Study Problems: A Minibinder for Ubiquitin-Related Modifier 1

The target is ubiquitin-related modifier 1 from Nosema bombycis, and the binder is a 90-residue minibinder.

Target sequence: MLVKFSGASNEELNRTPLVLPNSFKKIKDLFEFLSKEHPETRESFLEVDGRVKDGTLVIVDDQDWELLGSEEYELKGEDIILISSLHGG
Starting binder sequence: SSERERARREAKEFPRRKFRRAQRAMKNLSTKESVELVERLIRILERVERELEDPDAKRVHREVISILKKQLRALRKQLAAEEAAAGGAA

Nothing here has been tested in the laboratory: the structures, and every effect on binding, are a model's predictions.

Step 1. Problem: The starting design is the first current lead. It takes F14I/L37N/R40H, one mutation in helix 1 and two in helix 2. What happens to the complex? Solution: The trio is predicted to destabilize the complex, so the lead stays. In the lead, the binder's F14 packs against the target's D64 and L67, L37 lightly touches L57 and I83, and R40 pairs with D62 and packs on I81. The variant's own placement is unreliable, so its new contacts are unknown. Less nonpolar surface at 14 and 37 may contribute, but the mutations cannot be separated.

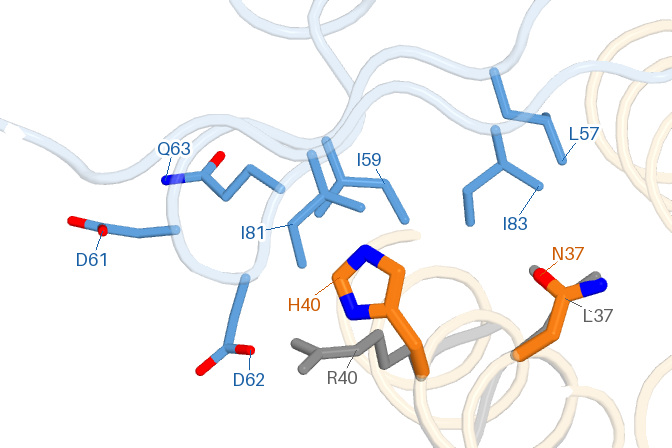
The binder mutations R40H and L37N, modelled onto the earlier pose, near the target's L57, I59, D62 and I83, with old side chains gray, new ones orange and target residues blue. Here and below, any dashes link polar atoms that lie close in one sampled model; the description keeps to bonds found in a majority of the models.

Step 2. Problem: K18R/A25F/R43D changes two helix 1 residues and one in helix 2. Does the current lead gain or lose? Solution: It loses; the combination is predicted to destabilize the complex and is dropped. The binder's K18 forms salt bridges with the target's D64 and E66, A25 packs on S85 in a loop, and R43 pairs with D62. The model offers no dependable pose for the variant. R43D would set a negative charge facing D62, a likely source of repulsion, though its share of the loss is unknown.

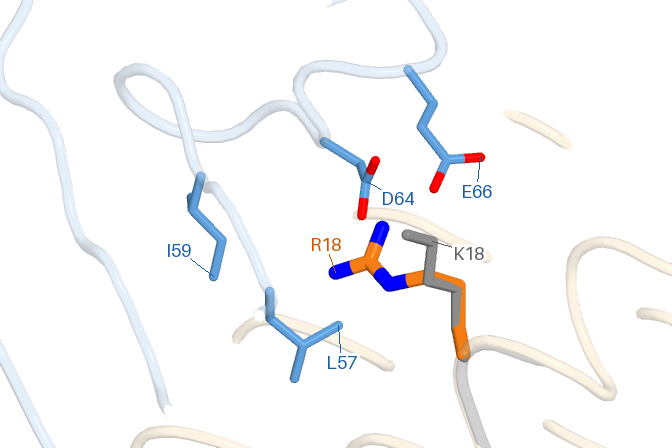
The binder mutation K18R, modelled onto the earlier pose, near the target's L57, I59, D64 and E66.

Step 3. Problem: E33A removes a negatively charged side chain from the start of helix 2. How much does the complex depend on it? Solution: Very little, it seems: the mutation is predicted to leave stability about unchanged, and the lead is kept. The binder's E33 only grazes the target's S6, and A33 makes no lasting contact at all. With so little touching before, there is probably little to lose.

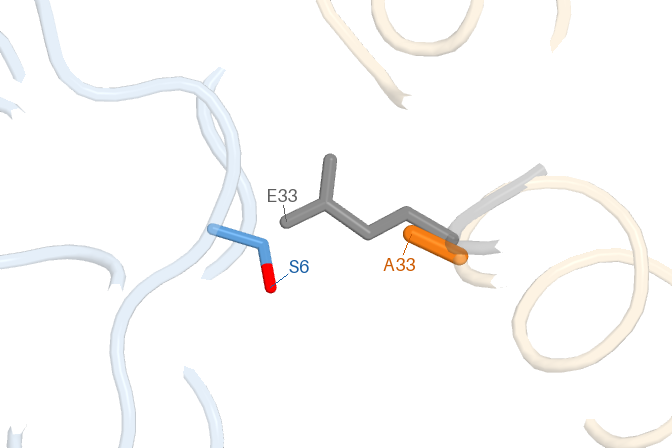
The binder mutation E33A near the target's S6.

Step 4. Problem: L29F puts a larger, aromatic side chain in the loop after helix 1. Is bigger better here? Solution: Neither better nor worse, since stability is predicted to stay about the same, and the current lead remains. The binder's L29 packs on the target's S6; F29 does so too and also reaches I83, while the binder's K18 gains packing on L57. Both side chains are nonpolar, which may be why they serve alike, but the contacts do not show why the added ones bring no gain.

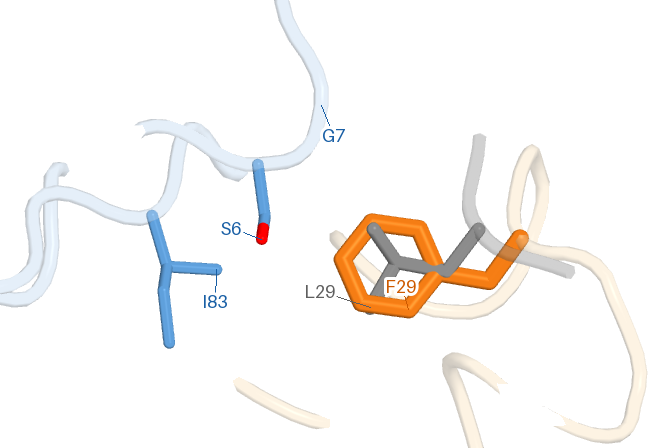
The binder mutation L29F near the target's S6, G7 and I83.

Step 5. Problem: K18H, in helix 1, swaps lysine for histidine, a side chain that is mostly uncharged at neutral pH. Can it stand in? Solution: K18H is predicted to destabilize the complex, and the lead does not change. The binder's K18 packs on the target's D64 and forms salt bridges with D64 and E66. Where H18 would settle is not predicted with confidence. The likely cost is a dependable positive charge beside two acidic residues.

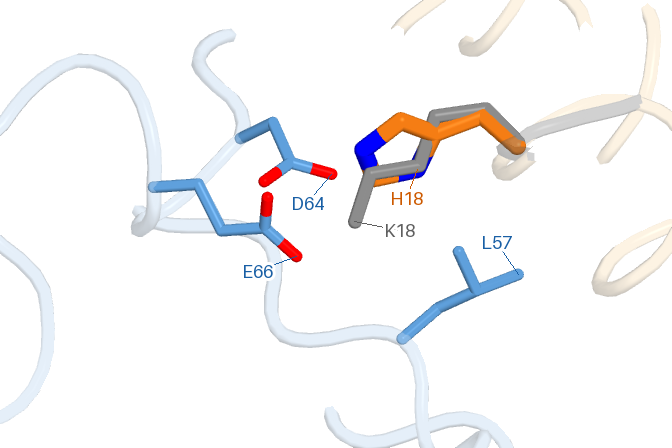
The binder mutation K18H, modelled onto the earlier pose, near the target's L57, D64 and E66.

Step 6. Problem: R17N, one position earlier in helix 1, replaces a long charged side chain with a short neutral one. What follows? Solution: The complex is predicted to be destabilized, so R17 stays in the lead. This binder residue forms a salt bridge with E66, in a helix of the target. The variant's pose cannot be trusted, but asparagine has no charge with which to answer E66, and that probably matters.

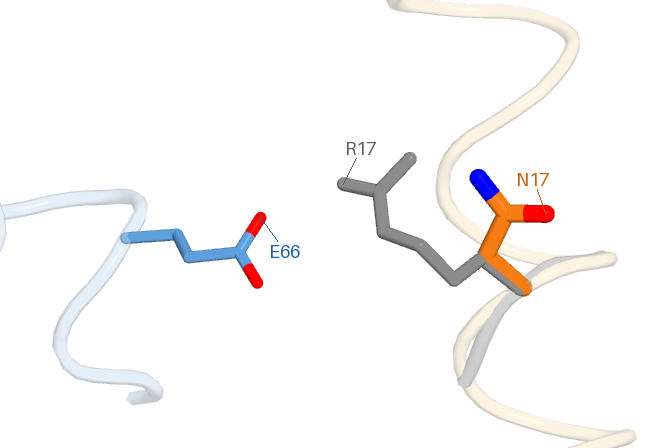
The binder mutation R17N, modelled onto the earlier pose, near the target's E66.

Step 7. Problem: F14H exchanges one ring for another in helix 1, the new one smaller and more polar. Is a ring enough? Solution: Apparently not: F14H is predicted to destabilize the complex, and the mutation is set aside. The binder's F14 packs against the target's D64 and L67, while H14 has no clear predicted position. Histidine's polarity probably suits L67 less well than phenylalanine's nonpolar ring.

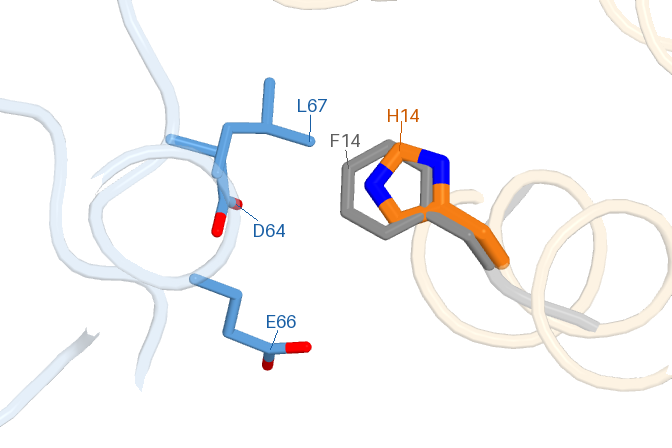
The binder mutation F14H, modelled onto the earlier pose, near the target's D64, E66 and L67.

Step 8. Problem: R21N shortens a helix 1 side chain and removes its charge. Does the current lead suffer, as it does with R17N? Solution: No; R21N is predicted to stabilize the complex by a large margin and becomes the current lead. The binder's R21 forms salt bridges with the target's D54 and E66 and packs on G55 and L57. N21 gives up the salt bridges but keeps the packing. Elsewhere, the binder's L29 now packs on I83 and L37 on L57. The lost salt bridges make the result surprising; perhaps the smaller side chain leaves its neighbors more room to pack.

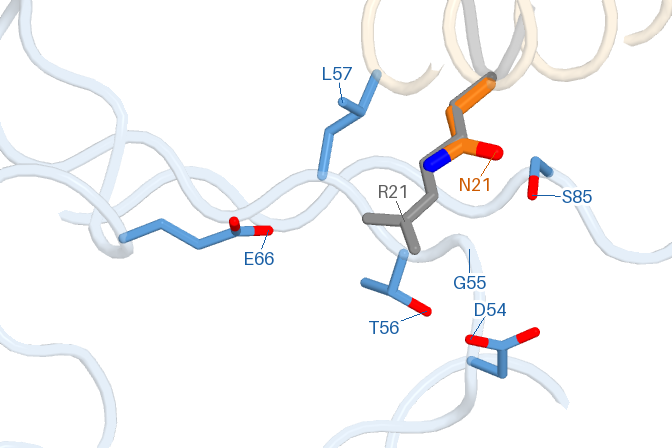
The binder mutation R21N near the target's D54, G55, L57 and E66.

Step 9. Problem: A25R places a long, charged side chain where helix 1 of the new lead has a very small one. Is there room? Solution: A25R is predicted to destabilize the complex strongly, and A25 is retained. This alanine packs on the target's S85, in a loop. No believable pose emerges for R25, so a clash is not shown, but its size is the likeliest problem at a spot filled by alanine.

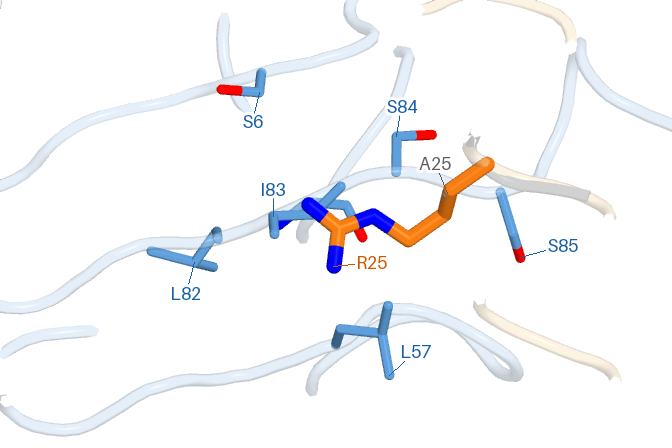
The binder mutation A25R, modelled onto the earlier pose, near the target's S6, L57, I83 and S85.

Step 10. Problem: L37R introduces a positive charge in helix 2 in place of a nonpolar side chain. How does the complex respond? Solution: Badly: the mutation is predicted to be strongly destabilizing, and the lead stands. The binder's L37 packs on L57, in a strand of the target, and the model cannot place R37 reliably. A charged group is probably a poor partner for a nonpolar leucine.

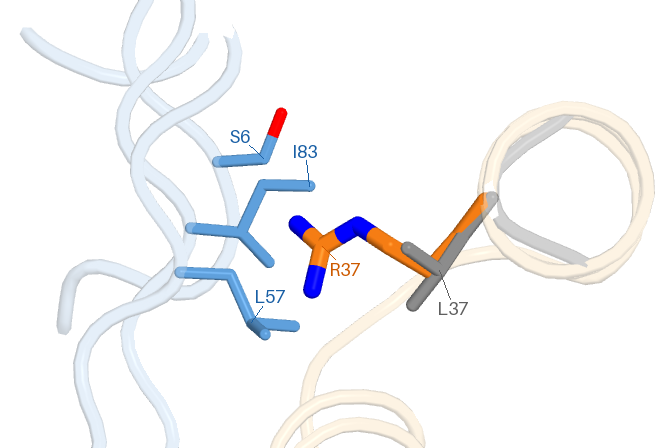
The binder mutation L37R, modelled onto the earlier pose, near the target's S6, L57 and I83.

Step 11. Problem: R17Y returns to position 17 with a large aromatic residue. Can bulk replace charge? Solution: It is predicted to destabilize the complex strongly, so R17 is kept. In the lead this arginine forms a salt bridge with the target's E66. Y17 has no trustworthy placement. Like asparagine in step 6, tyrosine lacks the positive charge, which is the probable reason both fall short.

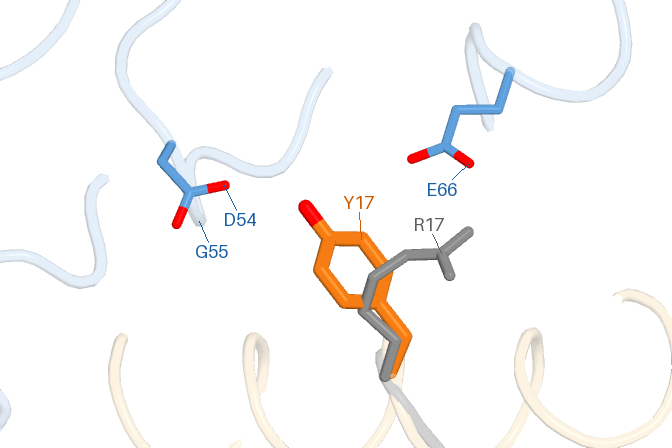
The binder mutation R17Y, modelled onto the earlier pose, near the target's D54, G55 and E66.

Step 12. Problem: K18H appears again, now in a lead that carries N21. Does the new background make histidine acceptable? Solution: No, K18H is again predicted to destabilize the complex, this time strongly, and is not carried forward. The binder's K18 still packs on the target's D64 and pairs with D64 and E66, and H18 again lacks a settled pose. Loss of a steady positive charge remains the simplest explanation.

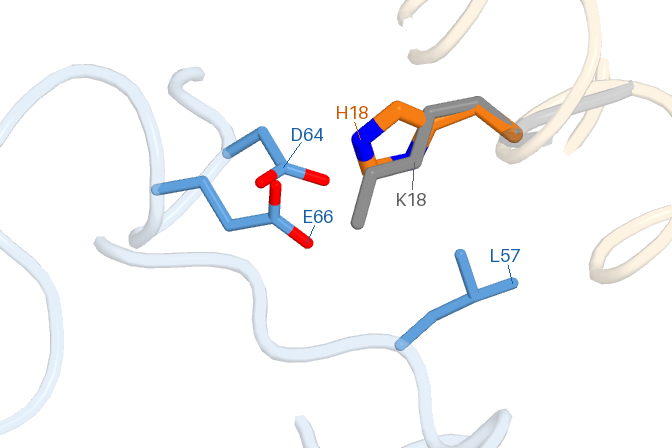
The binder mutation K18H in the newer lead, modelled onto the earlier pose, near the target's L57, D64 and E66.

Step 13. Problem: K18R/N21Y/R40N combines two mutations in helix 1 with one in helix 2. What is the net effect? Solution: The combination is predicted to destabilize the complex strongly, and the lead holds. The binder's K18 pairs with D64 and E66 of the target, N21 packs on G55 and L57, and R40 pairs with D62. The variant's contacts cannot be read with confidence. K18R keeps its charge, whereas R40N loses one; this step alone cannot say which mutation does the harm.

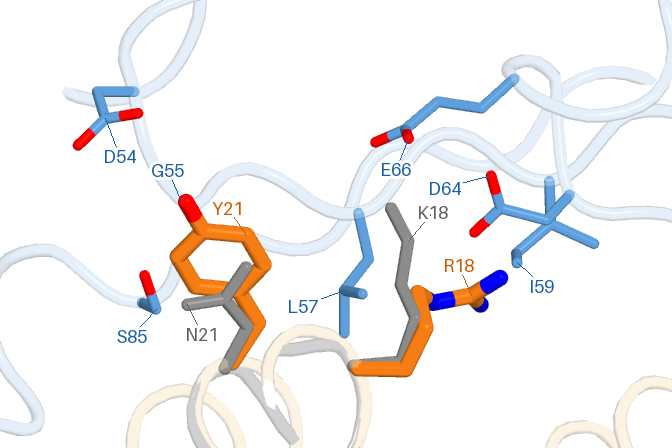
The binder mutations K18R and N21Y, modelled onto the earlier pose, near the target's G55, L57, D64 and E66.

Step 14. Problem: N21Y is now made by itself. Is it harmful without its companions? Solution: Yes, by prediction: N21Y alone strongly destabilizes the complex, so N21 stays. That makes it a sufficient cause of trouble in step 13, though not necessarily the only one. The binder's N21 packs on the target's G55 and L57, and Y21 has no dependable pose. Tyrosine's bulk is the likely difficulty, in keeping with the gain from a shorter side chain in step 8.

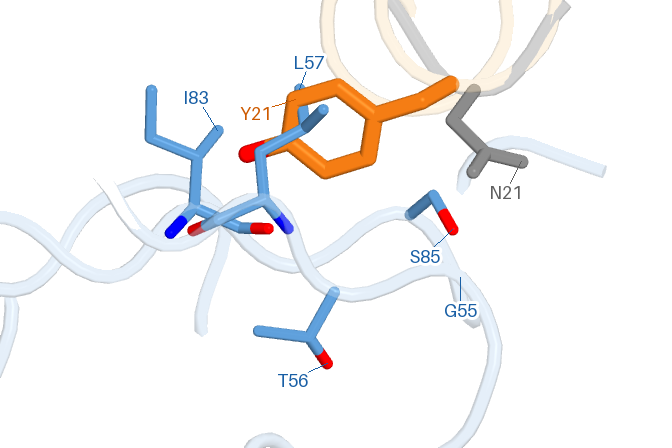
The binder mutation N21Y, modelled onto the earlier pose, near the target's G55, L57, I83 and S85.

Step 15. Problem: I67K lies in helix 3, away from the target. Can a mutation there matter? Solution: I67K is predicted to stabilize the complex and becomes the current lead. Neither I67 nor K67 holds a steady contact with the target. Elsewhere, the binder's N28 gains a hydrogen bond to the backbone of L86, and R47 gains a salt bridge with D62. How a change in helix 3 would bring these about is not explained by the contacts.

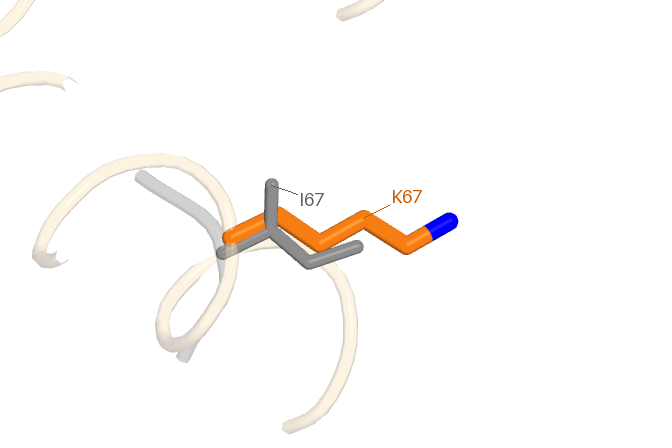
The binder mutation I67K, with no target residue close enough to be drawn.

Step 16. Problem: F14M/R40G/I44F alters one residue in helix 1 and two in helix 2. Does the lead tolerate the set? Solution: It does not; the set is predicted to destabilize the complex strongly and is discarded. The binder's F14 packs on the target's D64, E66 and L67, R40 packs on I59 and pairs with D62, and I44 packs on D62, Q63 and D64. The new arrangement is uncertain. R40G removes a whole side chain, a plausible loss of packing, but no single mutation can be blamed.

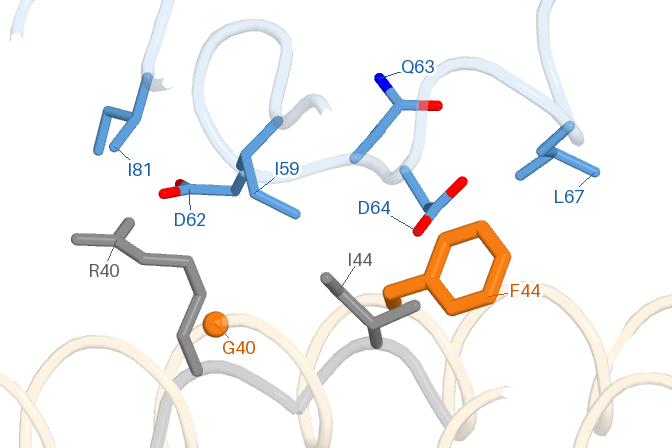
The binder mutations I44F and R40G, modelled onto the earlier pose, near the target's I59, D62, Q63 and D64.

Step 17. Problem: S30T/R40I/R73P touches the loop after helix 1, helix 2 and helix 3. What does the trio do? Solution: Together the mutations are predicted to stabilize the complex, and they form the new current lead. The binder's R40 packs on the target's I59 and pairs with D62; I40 keeps the packing without the salt bridge. Positions 30 and 73 have no steady target contact before or after. Isoleucine is a natural nonpolar match for I59, but the gain belongs to the trio, not to R40I alone.

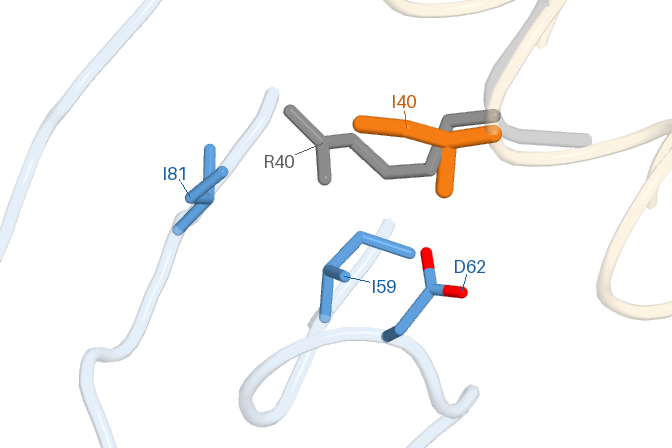
The binder mutation R40I near the target's I59, D62 and I81.

Step 18. Problem: R24L trades a charged helix 1 side chain for a nonpolar one. Is the charge needed? Solution: Seemingly not, as stability is predicted to be about unchanged, and the lead keeps R24. Both the binder's R24 and L24 pack on the target's S85. No salt bridge is present to be lost, which may be why the swap is neutral.

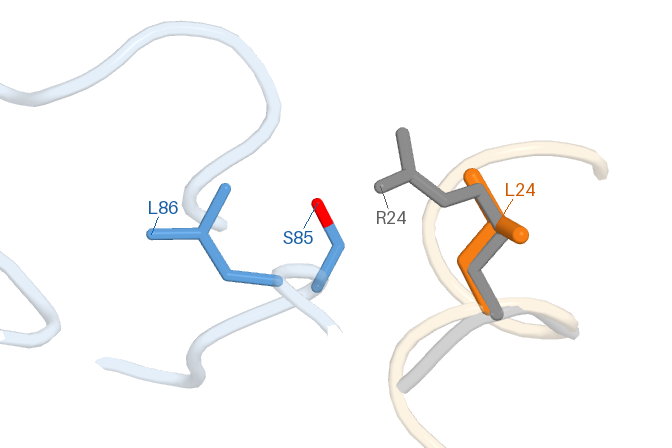
The binder mutation R24L near the target's S85 and L86.

The best design overall is the lead from step 17, which carries R21N/I67K/S30T/R40I/R73P and is predicted to be far more stable in complex than the starting design.

Final binder sequence: SSERERARREAKEFPRRKFRNAQRAMKNLTTKESVELVEILIRILERVERELEDPDAKRVHREVISKLKKQLPALRKQLAAEEAAAGGAA

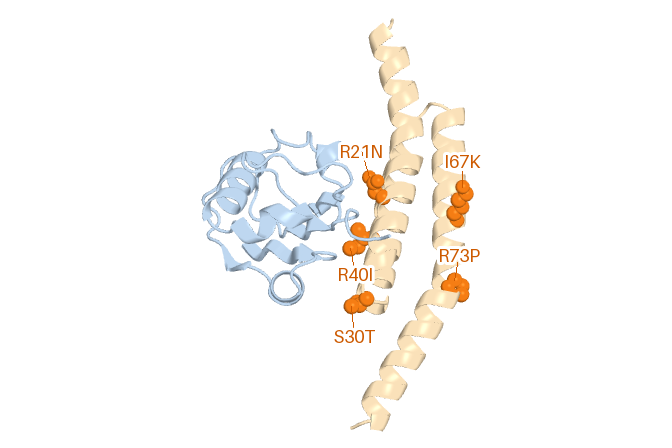
The whole final complex, with the target pale blue, the binder pale orange and the side chains that differ from the start shown as orange spheres.

What this target wants from a binder

The predictions favor positive charge on helix 1 facing the target's acidic D64 and E66. Arginine at 17 outperforms asparagine and tyrosine, and lysine at 18 outperforms histidine in two backgrounds; arginine at 18 is seen only in losing combinations, so it remains unsettled. Beside them, a phenylalanine at 14 suits L67. Histidine is worse there, while isoleucine and methionine appear only within losing groups.

Position 21 favors a small polar asparagine over arginine or tyrosine, so a possible salt bridge is not always worth having. Position 25 favors a small alanine near S85. Position 37 favors a nonpolar leucine against L57 and I83. At 40, isoleucine packs on I59 and belongs to a winning trio, but its own effect is not isolated. Arginines at 43 and 47 meet D62, though neither is tested alone.

Positions 24, 29 and 33 look tolerant of the single swaps made there. The main things to avoid are losing the positive charge at 17 or 18, placing charge at 37, and adding bulk at 21 or 25.